Engineer: The target is the KTSC domain-containing protein from Pedobacter agri: MKNYQLTITVGTDNRKFDLAEYMFHDGERCKYHVFENGILLAAFVPDHHNFLQLCKNPGHLDDDLVDLLADSLESHIPPIPKVI

The starting nanobody, numbered sequentially, is: QVQLQESGGGLVQAGGSLRLSCAASGSVIRILATDWDRQAPGKQRELVATINRRGRIAYADSVKGRFTISRDNAKNTVYLQMNSLKPEDTAVYYCNALARLTDDGVEDYWGQGTQVTVSS

A model of the two together, with the target as the first chain:
Amino acid sequence: MKNYQLTITVGTDNRKFDLAEYMFHDGERCKYHVFENGILLAAFVPDHHNFLQLCKNPGHLDDDLVDLLADSLESHIPPIPKVI
Amino acid sequence: QVQLQESGGGLVQAGGSLRLSCAASGSVIRILATDWDRQAPGKQRELVATINRRGRIAYADSVKGRFTISRDNAKNTVYLQMNSLKPEDTAVYYCNALARLTDDGVEDYWGQGTQVTVSS
Repeated sequence: MKNYQLTITVGTDNRKFDLAEYMFHDGERCKYHVFENGILLAAFVPDHHNFLQLCKNPGHLDDDLVDLLADSLESHIPPIPKVI
Repeated sequence: QVQLQESGGGLVQAGGSLRLSCAASGSVIRILATDWDRQAPGKQRELVATINRRGRIAYADSVKGRFTISRDNAKNTVYLQMNSLKPEDTAVYYCNALARLTDDGVEDYWGQGTQVTVSS
């Protein structure tokens, strides 16, 4: 499991998110978990072209924040090959 | 549960056009991405085109400029417009979708496929 932190501007606020990447869990499809202040807000899964899609939304994030997080994660994470 | 139904296949002469439809039905929070794949006899299935909810579109090199994927969210339907068809496009075309049914995960769904036959 890899961990790192992102700071993202949301409106006028700079918010810090902690990310965990799960590489070895059987059955866990939601590869990237996003925390703020120790609280799981959302998890993401690569789609069939390796763009990140919302997989879990316990923080009840709106689409704008979800898309901002997905774009930020994609800029910091290498593309994941689709195995067909 | 999500069900995908392909339609629009058939027999067409080379240079012709077909439009495939992939209609989604059932209980789902959101369809995240929809792909068209194809499989010719004796060949491996290959990705043809994709569209996702964030508006990202991609095509296989072999169909770029000839095929167009689009989506009608009101009908939960994804289309593949196939122009300038070649005998090499002959295959069973499948749609598949990545969908979120609940806030706790995602599932993949596959249609049964529709035959496209392009005669010379």

Analyst: Every structure and binding effect here is computed rather than measured.

Engineer: In the binder's CDR2, threonine 50 goes to glutamine, asparagine 52 to histidine and arginine 56 to valine. Thr50 touches target His49, Asn52 hydrogen-bonds to Asp47, and Arg56 contacts Phe51, Asp71 and Glu74. What's the predicted effect on binding?

Analyst: Strongly negative. No reliable binding mode emerges, and the three mutations can't be separated.

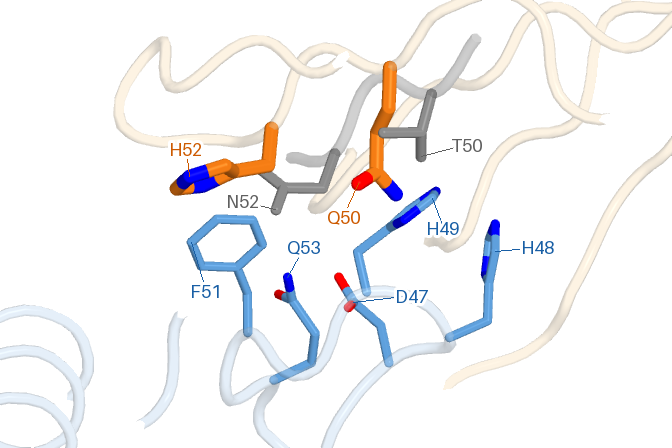
Threonine 50 to glutamine and asparagine 52 to histidine near target Asp47 and His49, with old side chains gray, new ones orange and target residues blue. Throughout, dashed lines are the polar contacts of just the one model drawn; the description keeps to bonds found in a majority of the models.

Engineer: Is predicted binding worse or better with arginine 30 to histidine, leucine 32 to glutamine and alanine 58 to glutamine? The originals meet target Asp63, Gln53 and His49, respectively.

Analyst: Worse, with an uncertain placement. Giving up a salt bridge and two nonpolar contacts together may be costly.

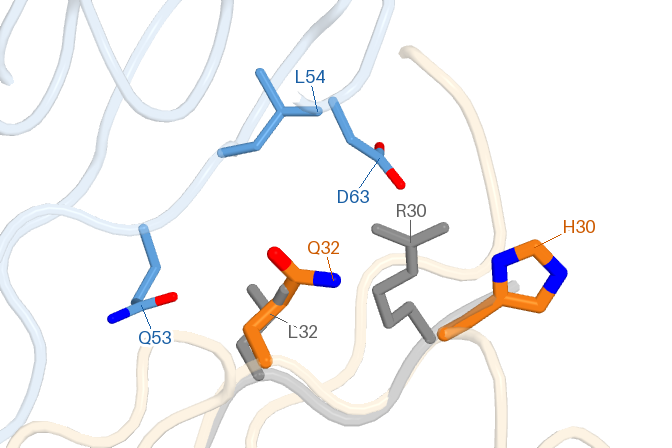
Arginine 30 to histidine and leucine 32 to glutamine, with target Gln53 and Asp63.

Engineer: CDR3's Asp108 pairs with target Arg29 and hydrogen-bonds to His48. Is the aspartate 108 to serine variant a poorer predicted binder than the reference?

Analyst: Yes, poorer, and it doesn't dock convincingly. Serine is short and uncharged, so the carboxylate probably matters here.

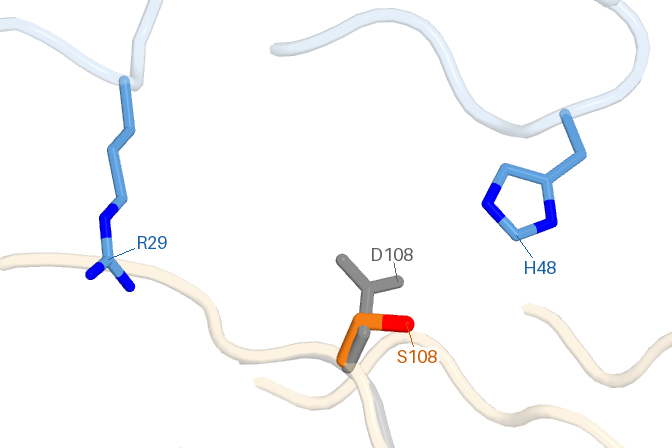
Aspartate 108 to serine, with target Arg29 and His48.

Engineer: What's the expected effect of leucine 32 to phenylalanine with aspartate 103 to asparagine? Leu32 rests against target Gln53, and the backbone of Asp103 bonds to that of target Asn57.

Analyst: Negative, with no dependable pose. Asparagine could keep a backbone bond, so the ring may fit badly, though neither mutation is isolated.

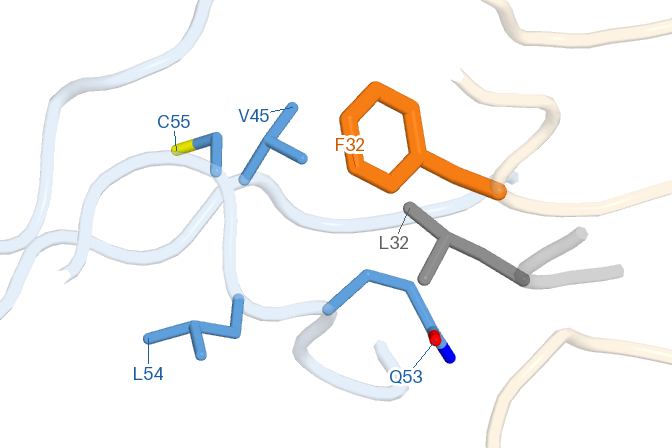
Leucine 32 to phenylalanine, with target Val45 and Gln53.

Engineer: Gly105 shares a backbone hydrogen bond with target Cys55, and Val106 touches target Arg29, Val45 and Cys55. Is modelled binding worse or better with glycine 105 to tryptophan and valine 106 to phenylalanine?

Analyst: Much worse. The binder finds no clear position, perhaps because adjacent aromatics crowd CDR3 against the target's strands.

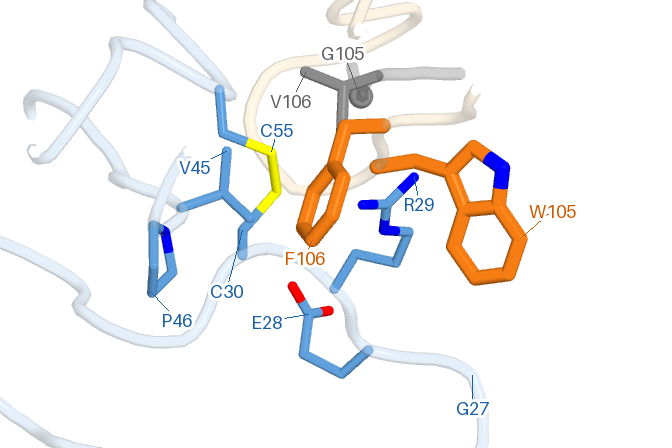
Glycine 105 to tryptophan and valine 106 to phenylalanine, overlaid on the reference pose near target Val45 and Cys55.

Engineer: Does arginine 56 to histidine with glycine 105 to aspartate make a poorer predicted binder? Arg56 lies against target Phe51 and pairs with Asp71 and Glu74, while Gly105 bonds to target Cys55.

Analyst: No, a better one, which becomes the reference. His56 keeps only Phe51, and Asp105 has no lasting contact. Binder Arg30 and Arg53 also lose salt bridges, but Asp35 and Thr50 gain hydrogen bonds to target His49. Better seating around that histidine may outweigh the losses.

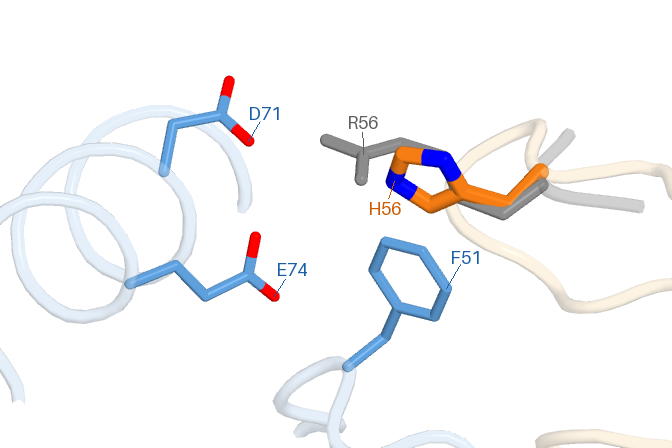
Arginine 56 to histidine, with target Phe51, Asp71 and Glu74.

Engineer: What's the predicted effect of asparagine 52 to histidine with arginine 100 to glutamine? Asn52 contacts target Asp47 and Gln53, and Arg100 touches target Cys55.

Analyst: Negative. His52 hydrogen-bonds to both partners and reaches Phe51, and Gln100 bonds to the Cys55 backbone. However, binder Ala33 loses target Asp47, and Val106 loses Arg29 and Cys55. The larger ring may displace its neighbors.

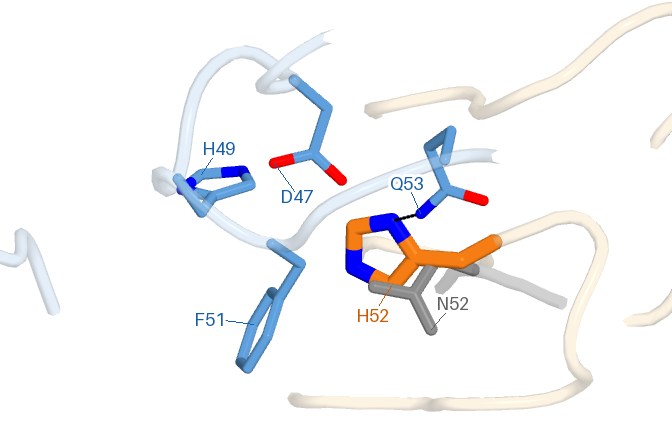
Asparagine 52 to histidine, with target Asp47, Phe51 and Gln53.

Engineer: Is expected binding worse or better with asparagine 52 to isoleucine and valine 106 to glutamate? Asn52 bonds to target Asp47, while Val106 contacts target Arg29 and Cys55.

Analyst: Far worse, without a credible pose. Isoleucine's side chain can't hydrogen-bond, and glutamate brings charge to a nonpolar contact. Either could be responsible.

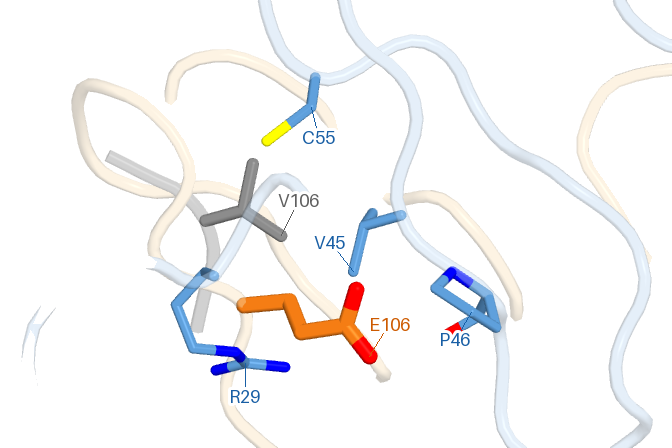
Valine 106 to glutamate, overlaid on the reference pose near target Arg29 and Cys55.

Engineer: Ala33 touches target Asp47, Glu107 and Asp108 both pair with target Arg29, and Asp108 also bonds to His48. Do alanine 33 to asparagine, glutamate 107 to tryptophan and aspartate 108 to glutamate give a poorer predicted binder?

Analyst: Yes, far poorer, and its placement is unresolved. All three side chains grow, possibly overfilling this patch.

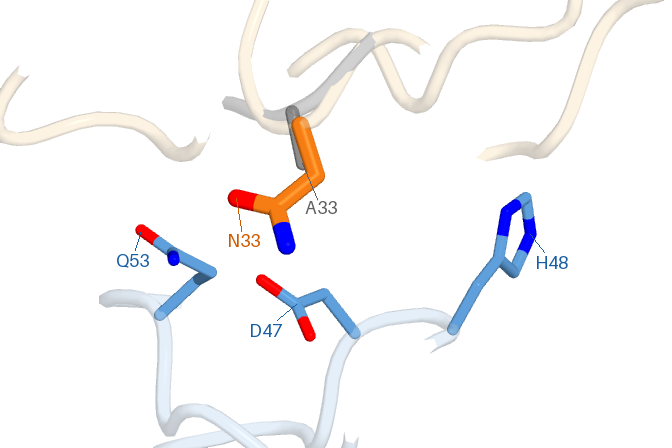
Alanine 33 to asparagine, overlaid on the reference pose near target Asp47.

Engineer: What's the computed effect of arginine 100 to glutamine alone? Arg100 leans on target Cys55.

Analyst: Positive, so it carries forward. Gln100 keeps that contact and hydrogen-bonds to the Cys55 backbone, which seems to suit an amide. Binder Asp104 gains a salt bridge to target Lys56, though Val106 loses contacts. This implicates His52 in the earlier pair's setback.

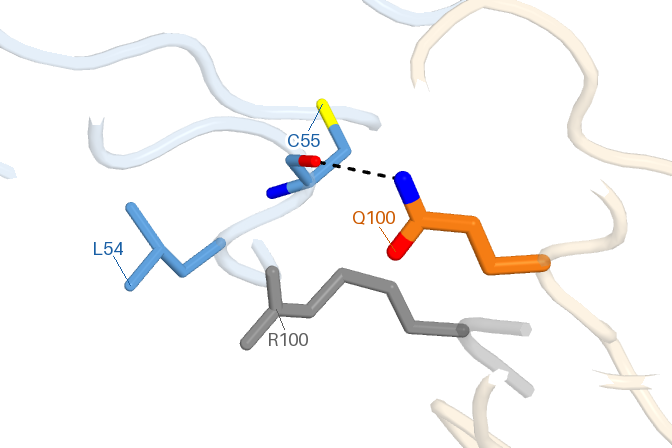
Arginine 100 to glutamine, with target Leu54 and Cys55.

Engineer: Is predicted binding worse or better with leucine 98 to proline and aspartate 104 to glutamate? Leu98 sits against target Val45 and Asp47, and Asp104 pairs with target Lys56.

Analyst: Much worse. Pro98 only grazes target Gln53, and Glu104 makes a backbone bond with Asn57. The binder shifts, pulling its Asp35 and Leu47 off target His49. Proline may distort the base of CDR3.

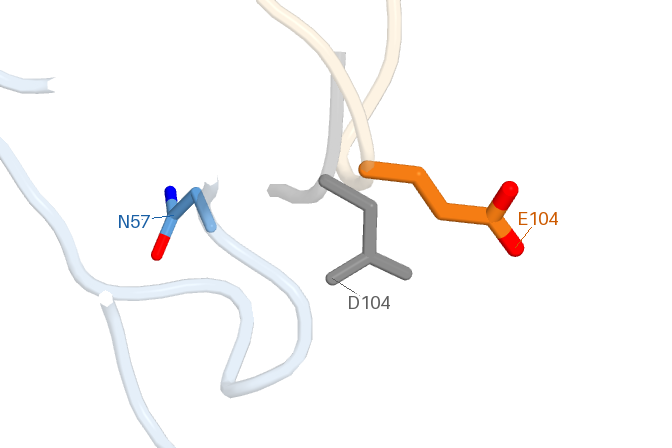
Aspartate 104 to glutamate near target Asn57, with the old binder overlaid on the new pose.

Engineer: Do isoleucine 29 to serine, alanine 58 to glycine and aspartate 104 to alanine give a poorer predicted binder? Ile29 has no regular partner, Ala58 touches target Ile84, and Asp104 pairs with target Lys56.

Analyst: No, a better one, and all three are kept. Ser29 and Ala104 make no persistent contacts, and Gly58 just brushes Ile84. Binder Arg30 gains a hydrogen bond to the target's Leu54 backbone, but the contacts don't really explain the improvement.

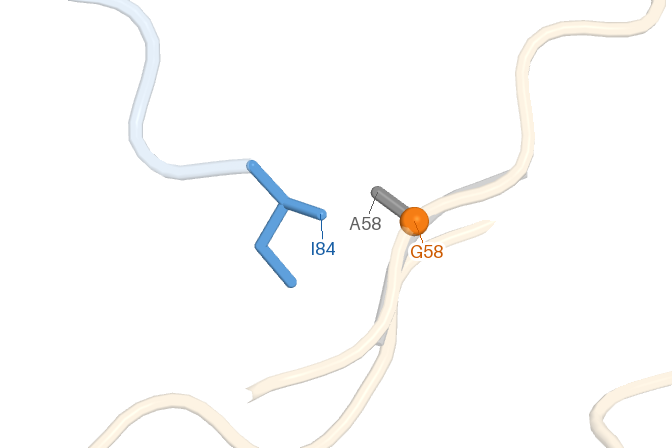
Alanine 58 to glycine, with target Ile84.

Engineer: What's the modelled effect of arginine 30 to isoleucine, aspartate 35 to arginine and asparagine 96 to tyrosine? Arg30 bonds to target Leu54, Asp35 to His48 and His49, and Asn96 to His48.

Analyst: Strongly negative, with no trustworthy pose. Long or bulky replacements probably disrupt the hydrogen bonds around the two histidines.

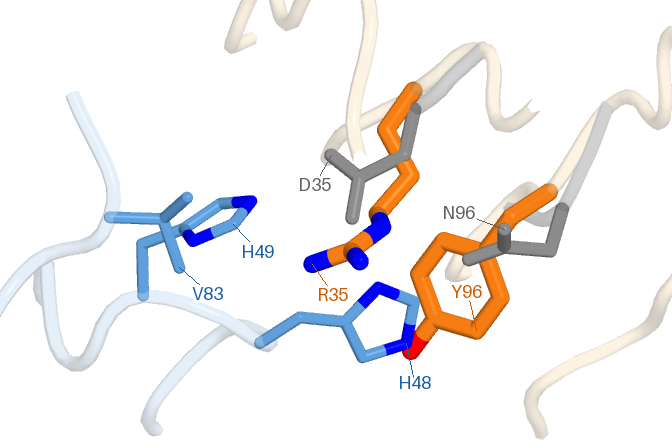
Aspartate 35 to arginine and asparagine 96 to tyrosine, overlaid on the reference pose near target His48 and His49.

Engineer: Is expected binding worse or better with leucine 32 to tyrosine, asparagine 96 to glutamine and leucine 98 to aspartate? The originals contact target Gln53, His48 and Asp47, respectively.

Analyst: Far worse. Tyr32 adds target Val45 and Gln96 keeps its bond. Asp98 bonds to the His48 backbone but sits close to target Asp47, where repulsion is likely. Binder Asp108 also loses its salt bridge.

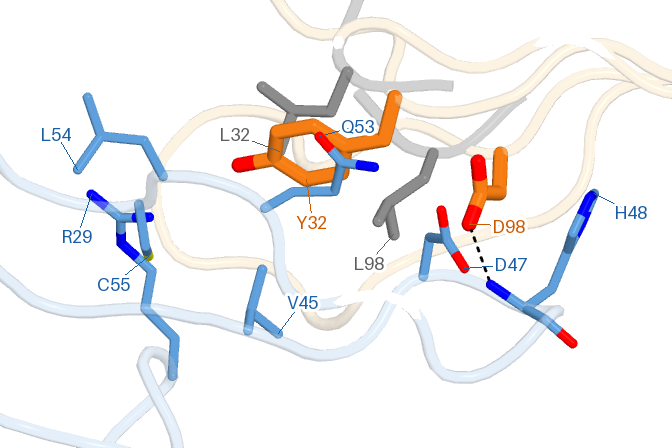
Leucine 32 to tyrosine and leucine 98 to aspartate, with target Asp47, His48 and Gln53.

Engineer: Leu32 touches target Gln53, and Val106 touches target Val45. Is the variant with leucine 32 to isoleucine and valine 106 to aspartate a poorer predicted binder?

Analyst: Yes, much poorer, and it has no settled pose. A carboxylate against nonpolar Val45 is a plausible cause, though isoleucine's branching could contribute.

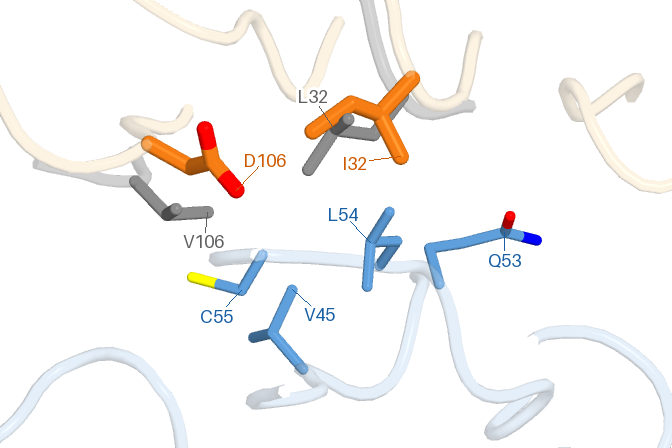
Leucine 32 to isoleucine and valine 106 to aspartate, with target Val45 and Gln53.

Engineer: What's the predicted effect of histidine 56 to valine, glycine 58 to tyrosine and leucine 98 to phenylalanine? His56 meets target Phe51, Gly58 skims Ile84, and Leu98 touches Asp47.

Analyst: Negative. Val56 keeps Phe51, Tyr58 presses on Ile84, and Phe98 spans target Val45 through His48. Yet binder Leu47 loses target His49, and Asp108 cedes Arg29 to Glu107. The extra bulk may unseat established contacts.

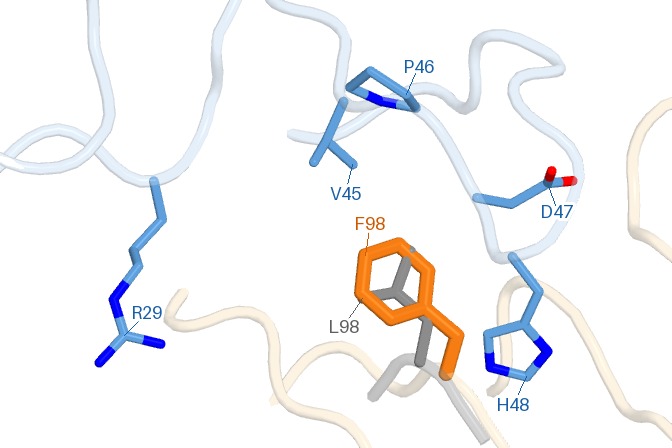
Leucine 98 to phenylalanine, with target Val45, Pro46, Asp47 and His48.

Engineer: Asp103 now has no stable partner. Is computed binding worse or better with aspartate 103 to glutamate?

Analyst: Neither; it's essentially unchanged, so the reference stays. Glu103 reaches target Lys56, but this peripheral contact apparently adds little.

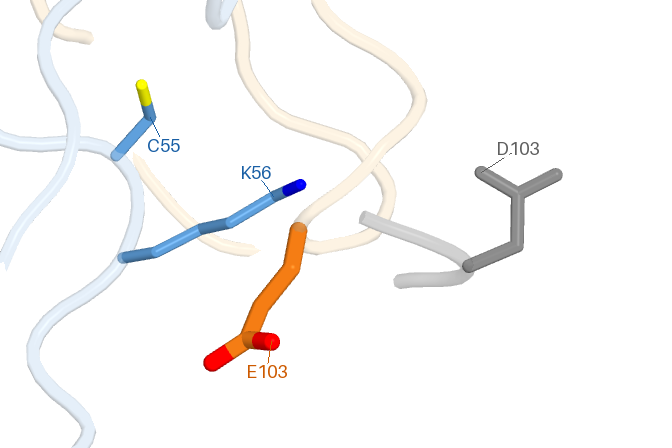
Aspartate 103 to glutamate near target Lys56, with the old binder overlaid on the new pose.

Engineer: Do threonine 50 to aspartate and aspartate 108 to phenylalanine give a poorer predicted binder? Thr50 hydrogen-bonds to target His49, and Asp108 engages target Arg29 and His48.

Analyst: Yes, far poorer. The binder shifts, Asp50 merely touches His49, and Phe108 lies against target Arg29, Asp47 and His48. Packing seems unable to replace the polar bonds, even with binder Glu107 picking up Arg29.

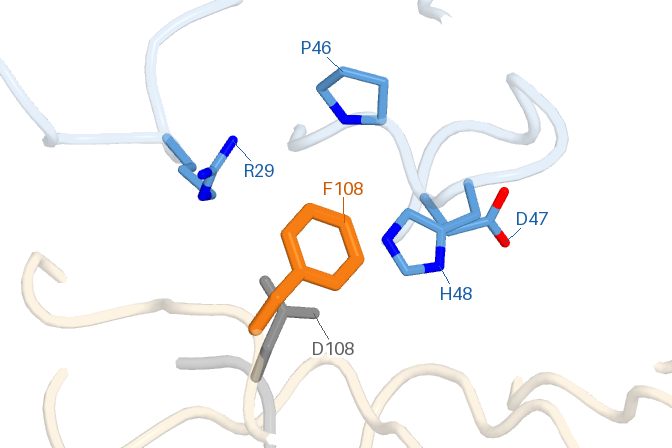
Aspartate 108 to phenylalanine, with target Arg29, Asp47 and His48.

Engineer: What's the expected effect of aspartate 35 to serine, asparagine 52 to glutamate and leucine 98 to isoleucine? Asp35 bonds to target His48 and His49, while Asn52 and Leu98 contact target Asp47.

Analyst: Strongly negative, with no convincing placement. Serine may fail to bridge the histidines, and glutamate could repel Asp47.

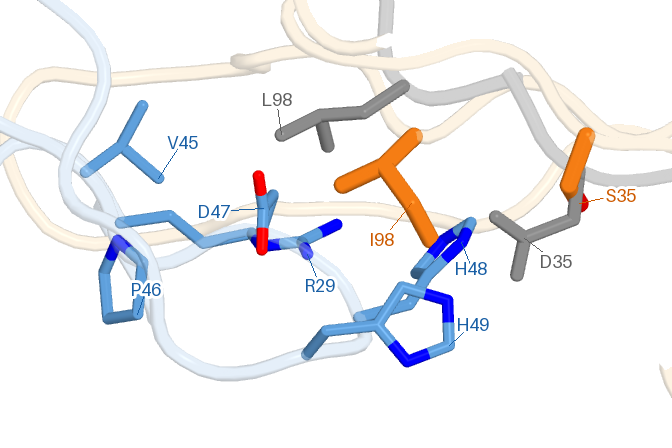
Aspartate 35 to serine and leucine 98 to isoleucine, overlaid on the reference pose near target Asp47, His48 and His49.

Engineer: Which design comes out best overall?

Analyst: The one carrying Ser29, His56, Gly58, Gln100, Ala104 and Asp105. It has a confidently modelled interface and is predicted to bind far better than the start: QVQLQESGGGLVQAGGSLRLSCAASGSVSRILATDWDRQAPGKQRELVATINRRGHIGYADSVKGRFTISRDNAKNTVYLQMNSLKPEDTAVYYCNALAQLTDADVEDYWGQGTQVTVSS

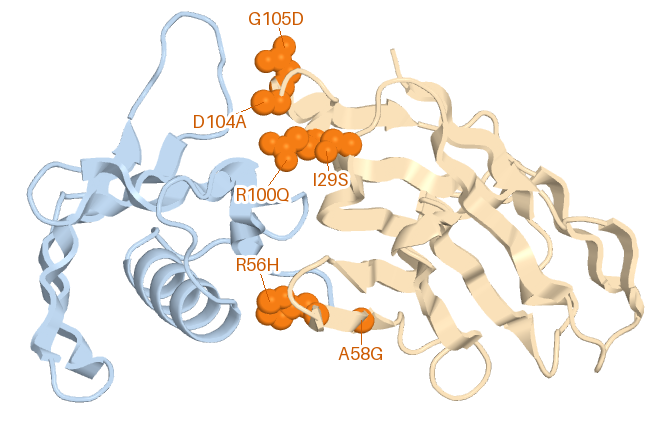
The final complex, with the target pale blue, the binder pale orange and side chains that differ from the start as orange spheres.

Engineer: What does this target want from a binder?

Analyst: The predictions favor compact polar side chains around target Asp47, His48 and His49: binder Asp35, Thr50, Asn52 and Asn96, plus Asp108, which also pairs with target Arg29. Modest nonpolar residues, Leu32, Ala33, Leu98 and Val106, cover target Gln53, Asp47 and Val45, while framework Leu47 meets His49, Val83 and Ile84. Glutamine at binder position 100 suits the target's Cys55 backbone. Binder Arg54, never varied, pairs with the target's helical Asp67, Asp71 and Glu74, and position 56 can meet Phe51 without being an arginine.

The predictions disfavor acids facing target Asp47 or Val45, added bulk around the histidines, and replacing binder Asp108. Most mutations come in groups, so the firmest single-position lessons are Gln100 and Asp108.